Q: The target is a cytochrome b5 heme-binding domain-containing protein from Mucoromycotina: MATQKPEDKTFTASELARYNGDPSLPIYVAIKGDVFDVSSKREVYGVIGKGYNVFTGKDSSKALGKSSLKEEDCVADYKDLTKKEMETLEQWYAFFSKRYNIVGKVIPDNSCNKNKLMGTHADRIPLAKLAVL

The starting binder is an antibody Fv: VH: QVQLVQSGAEVKKPGASVKVSCKASGYTFGDDSINWVRQAPGQGLEWMGWIKPGTGVTDYAQKVQGRVTMTADTSTSTAYMDLRSLRSDDTAVYYCARVNYQSPDKIDVVWGQGTTVTVSS VL: DIVMTQTPLSLSVTPGQPASISCKSSQSSDEPLTFTFIYWYLQKPGQPPQLLIYENSNRASGVPDRFSGSGSGTDFTLKISRVEAEDVGIYYCMQEYPTVDTFGQGTKVEIK

Where do they meet?

A: At a target helix carrying Q91, W92, F95, K98 and R99, and at nearby loops carrying K41 and Y100. Binder residues are marked HC or LC, for heavy or light chain, and unmarked residues are the target's. Numbering runs sequentially along each chain, not by an antibody scheme. Every structure, gain, loss and neutral effect here is a computational estimate, not a measurement.

Q: The starting design is the first parent, meaning the best so far. Its LC E55 forms a salt bridge with K41. How does a variant with E to Y at position 55 rank against it?

A: Far below, by prediction. No reliable bound structure emerges, so the new contacts are unknown, but losing the charge pair is a plausible cause.

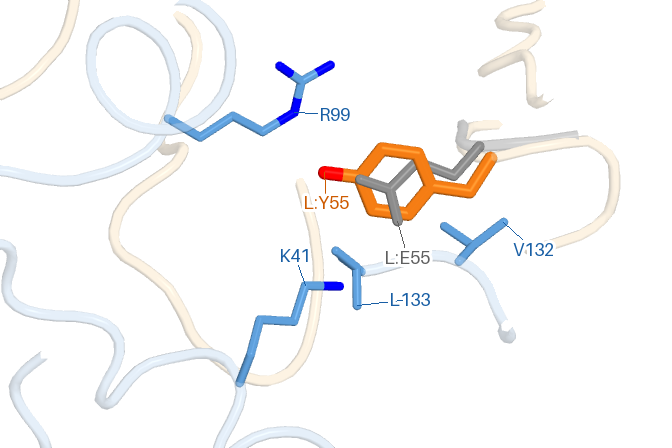
E (gray) to Y (orange) at LC position 55, laid onto the parent's pose, with target K41, R99, V132 and L133 in blue. Only one of the repeated predictions is pictured each time, with dashes for its possible hydrogen bonds; the text goes by what most predictions agree on, which may be fewer bonds.

Q: LC F35 rests against Q91, W92 and F95. Suppose the swap is F to I at position 35. What happens to binding?

A: Little change is predicted. Isoleucine reaches the same residues, and LC E96 adds packing against R99. The aromatic ring seems dispensable.

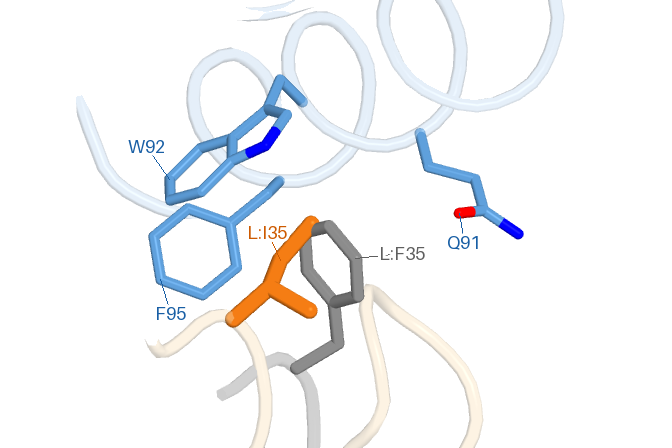
F to I at LC position 35, with target Q91, W92 and F95.

Q: HC Y101 lies against K98 and R99. Is Y to E at position 101 likely to make the binder stickier?

A: No, it is predicted to be less sticky. Glutamate keeps both contacts and forms a salt bridge with K98, which HC S33 now leans against too. But the binder shifts and LC F37 loses F95, which may outweigh the new charge pair.

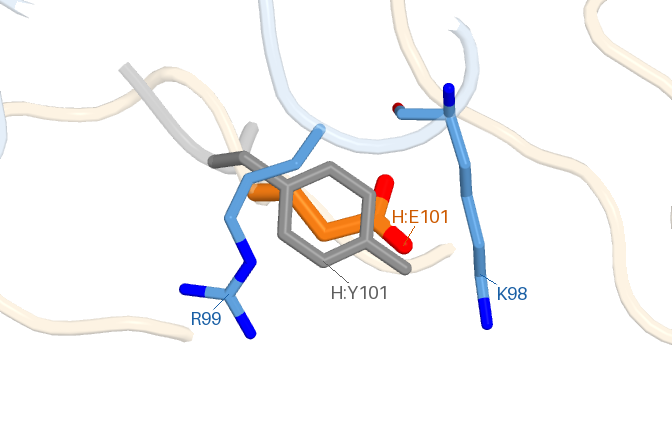
Y to E at HC position 101, with target K98 and R99.

Q: What does E to M at LC position 55, the salt-bridge partner of K41, do to affinity?

A: It sharply reduces predicted affinity, and the binder cannot be placed with confidence. Methionine is flexible and close to glutamate in size, which suggests that the missing charge matters more than bulk.

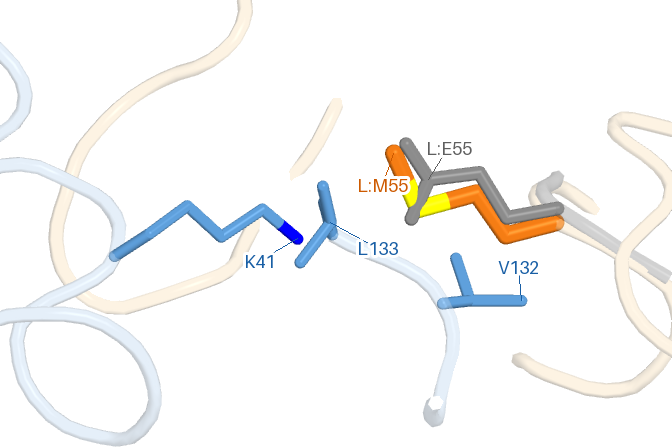
E to M at LC position 55, laid onto the parent's pose, with target K41, V132 and L133.

Q: LC F37 touches F95 and R99. Where does F to V at position 37 rank?

A: Level with the parent in predicted binding. Valine keeps F95 and gives up R99, so that second contact appears to contribute little.

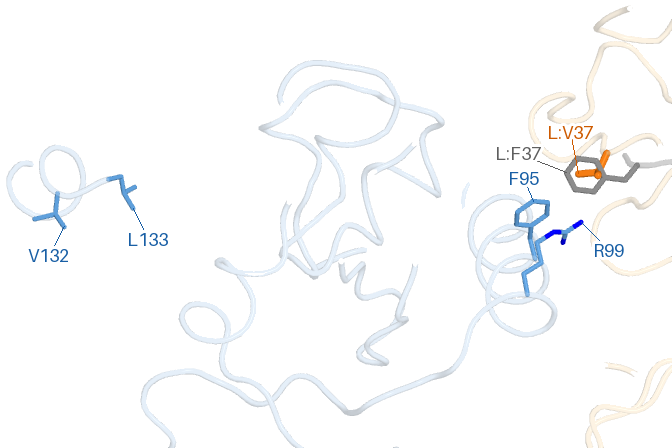
F to V at LC position 37, with target F95, R99, V132 and L133.

Q: HC K52 hydrogen-bonds to the backbone of S97 and Y100. What happens with K to E at position 52?

A: Binding is expected to weaken greatly, and there is no dependable structure to inspect. Lysine can donate hydrogen bonds to backbone carbonyls, such as those exposed at a helix end. Glutamate cannot, and probably repels them.

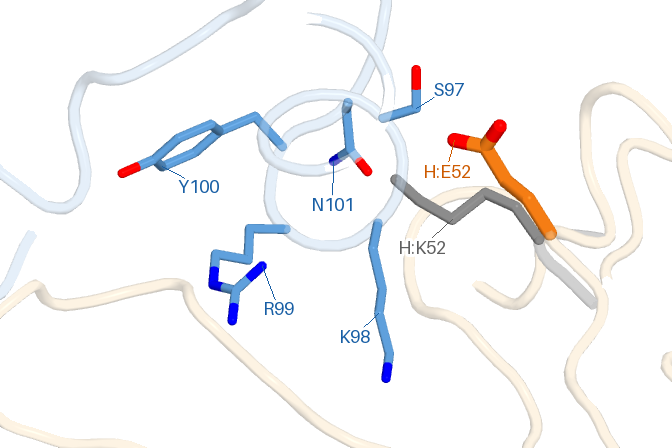
K to E at HC position 52, laid onto the parent's pose, with target S97 through N101.

Q: Does Y to F at HC position 101, against K98 and R99, make the binder stickier?

A: No, predicted binding is about unchanged. Phenylalanine keeps both contacts, so the tyrosine hydroxyl seems unnecessary.

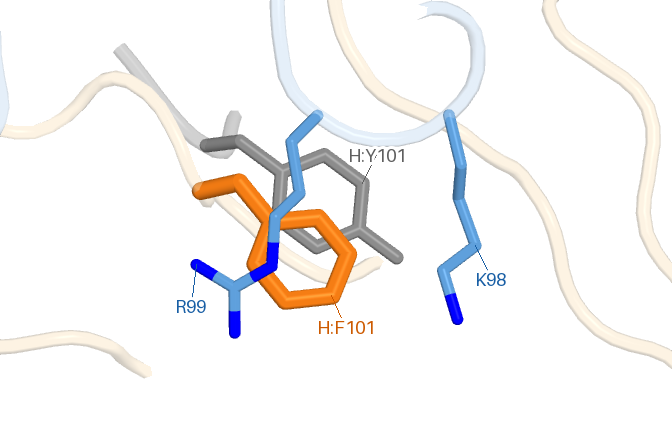
Y to F at HC position 101, with target K98 and R99.

Q: HC Q102 hydrogen-bonds to the backbone of R99. What does Q to N at position 102 do to affinity?

A: It raises computed affinity, and this variant becomes the parent. Asparagine instead hydrogen-bonds to S40 and nestles against Y100. The same amide, held one carbon closer, apparently suits these target loops better.

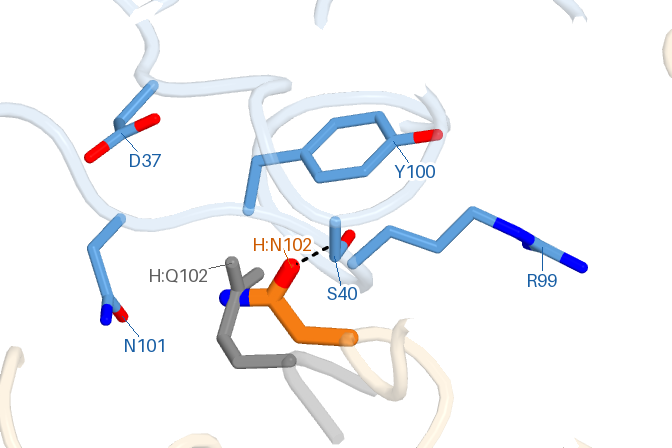
Q to N at HC position 102, with target D37, S40, R99, Y100 and N101.

Q: How does F to W at LC position 37, beside F95 and R99, rank against this parent?

A: About level, by prediction. Tryptophan only grazes R99, while HC W50 picks up A94, HC V57 reaches S97, and LC F35 meets Y52. Those gains may offset losing F95.

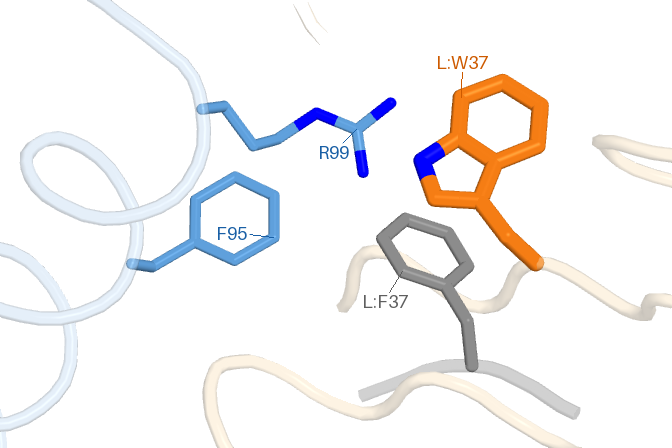
F to W at LC position 37, with target F95 and R99.

Q: Suppose the swap is F to P at LC position 35, where the ring touches Q91, W92 and F95. What happens?

A: Binding is predicted to improve, so the swap carries forward. Proline keeps W92 and F95 but releases Q91, while HC V57 meets S97 and LC T99 gains a backbone hydrogen bond to K98. Since the smaller isoleucine is neutral in the earlier parent, proline may help by restraining the loop rather than simply removing bulk.

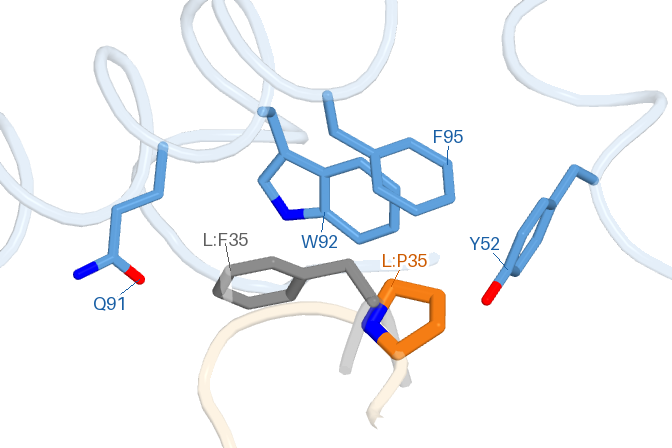
F to P at LC position 35, with target Y52, Q91, W92 and F95.

Q: LC P98 sits against Q91. Is P to Y at position 98 likely to make the binder stickier?

A: Yes, it is predicted to be stickier, and becomes the parent. Tyrosine covers both Q91 and W92 and makes a backbone hydrogen bond to K98. Elsewhere, LC L33 meets Y52, LC Y39 hydrogen-bonds to R99, and HC Y101 gains a backbone hydrogen bond to K41. The contacts just gained by HC V57 and LC T99 disappear, as does a hydrogen bond from HC D31 to N101. Broader coverage of the helix may explain the gain, though much else adjusts.

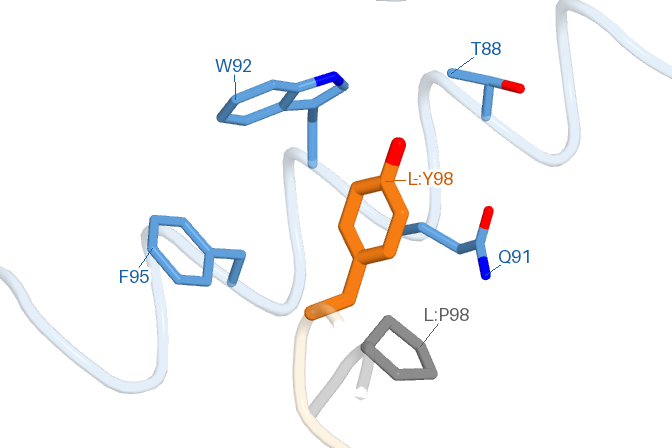
P to Y at LC position 98, with target T88, Q91, W92 and F95.

Q: With that ring against Q91 and W92, what does Y to F at LC position 98 do to affinity?

A: It leaves predicted affinity about where it is. The packing and the backbone bond to K98 persist, suggesting that the ring matters more than its hydroxyl. The parent keeps tyrosine.

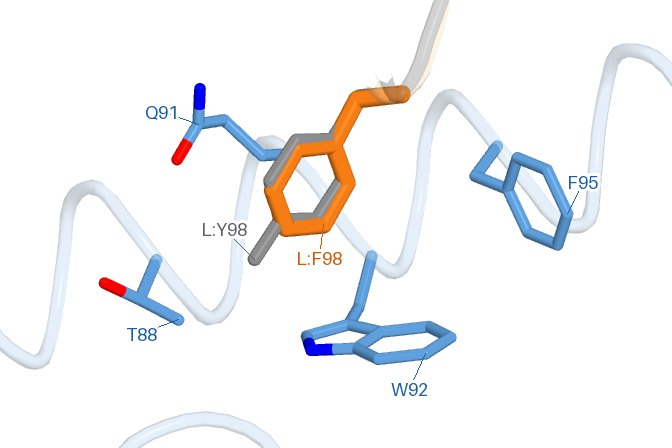
Y to F at LC position 98, with target T88, Q91, W92 and F95.

Q: HC Y101 now has its backbone bond to K41 as well as touching K98 and R99. How does Y to F at position 101 rank here?

A: Level again in computed binding. Phenylalanine keeps K41 and R99 but loses K98. The hydrogen bonds from LC Y39 to R99 and LC Y98 to K98 drop out, while HC D31 regains N101. The hydroxyl still looks optional.

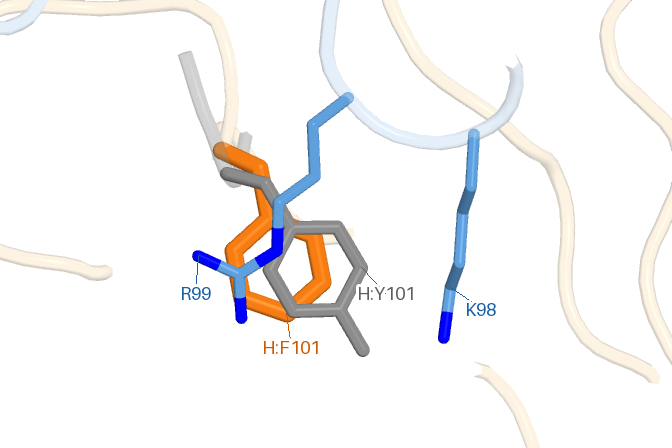
Y to F at HC position 101, with the parent laid onto the new pose beside target K98 and R99.

Q: Suppose that same tyrosine loses its ring, through Y to Q at HC position 101. What happens?

A: Little change is expected. Glutamine retains only R99. HC S33 gains contact with K98, and HC K52 switches a hydrogen bond from the backbone of S97 to that of K98. LC Y39 and LC E55 lose their bonds to R99. These contacts do not explain why the losses cost so little.

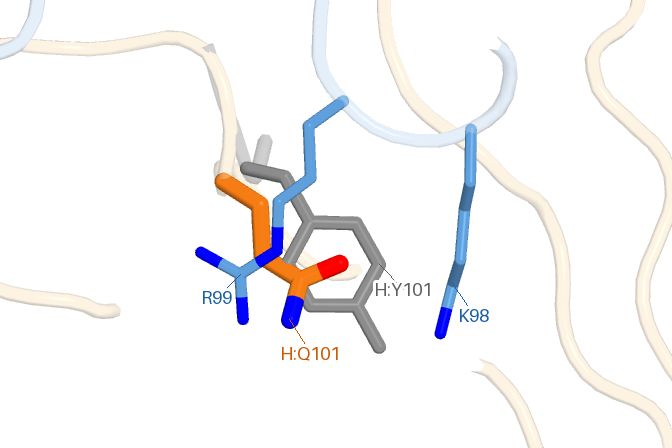
Y to Q at HC position 101, with target K98 and R99.

Q: Starting from the same contacts with K41, K98 and R99, does Y to E at HC position 101 make this parent stickier?

A: No, it is predicted to be about unchanged. Glutamate keeps the K41 bond and R99 packing, and forms salt bridges with K98 and R99. HC S33 and HC K52 gain contacts with K98, while LC Y39 and LC Y98 lose their hydrogen bonds. The same swap hurts the starting design, so its effect apparently depends on the surrounding interface.

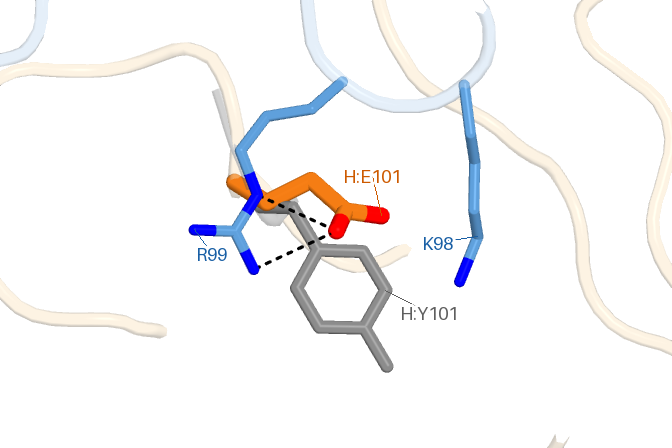
Y to E at HC position 101, with target K98 and R99.

Q: In this parent, LC E55 forms its salt bridge with R99. What does E to T at position 55 do to affinity?

A: It greatly reduces predicted affinity. The binder shifts, bringing the threonine and LC F37 against V132 and pairing LC D101 with K98. HC N102 loses Y100, HC P104 loses S40, and LC Y98 loses its bond to K98. Negative charge here may help position the whole binder, even though the HC Q101 variant tolerates losing this particular bridge.

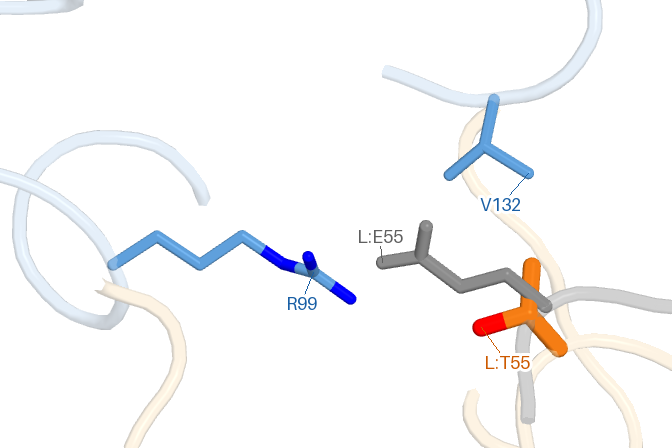
E to T at LC position 55, with target R99 and V132.

Q: Which variant is best overall?

A: The one combining Q to N at HC position 102, F to P at LC position 35 and P to Y at LC position 98. It has a confidently modelled interface and is predicted to bind far better than the start: VH: QVQLVQSGAEVKKPGASVKVSCKASGYTFGDDSINWVRQAPGQGLEWMGWIKPGTGVTDYAQKVQGRVTMTADTSTSTAYMDLRSLRSDDTAVYYCARVNYNSPDKIDVVWGQGTTVTVSS VL: DIVMTQTPLSLSVTPGQPASISCKSSQSSDEPLTPTFIYWYLQKPGQPPQLLIYENSNRASGVPDRFSGSGSGTDFTLKISRVEAEDVGIYYCMQEYYTVDTFGQGTKVEIK

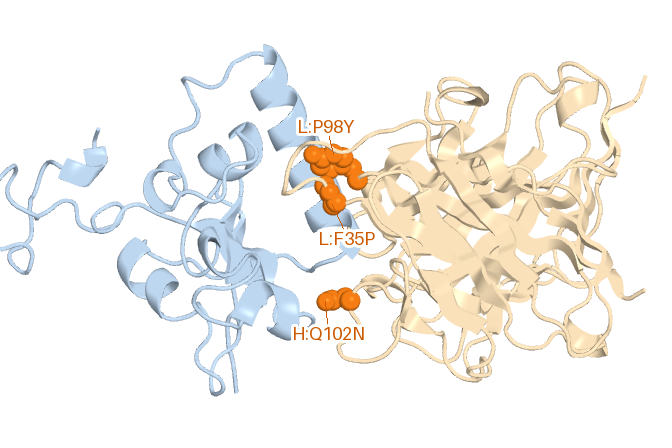
The final complex, with the target pale blue, the binder pale orange and the side chains that differ from the start as orange spheres.

Q: What does this target want from a binder?

A: The predictions favor an acid at LC 55 near K41 and R99, and a lysine at HC 52 donating hydrogen bonds to the target backbone. They prefer a short amide at HC 102 beside S40 and Y100, proline at LC 35 against W92 and F95, and an aromatic ring at LC 98 over Q91 and W92. LC E96 pairs with K98 and R99, HC W50 lies against K98, and LC L33 fills a patch including Y52, F55 and W92, though no swap tests these.

LC 37 accepts smaller or larger hydrophobic side chains, and HC 101 is fairly permissive, although an acid there brings no predicted gain despite its salt bridges. Above all, the predictions argue against neutralizing LC 55 or reversing the charge at HC 52.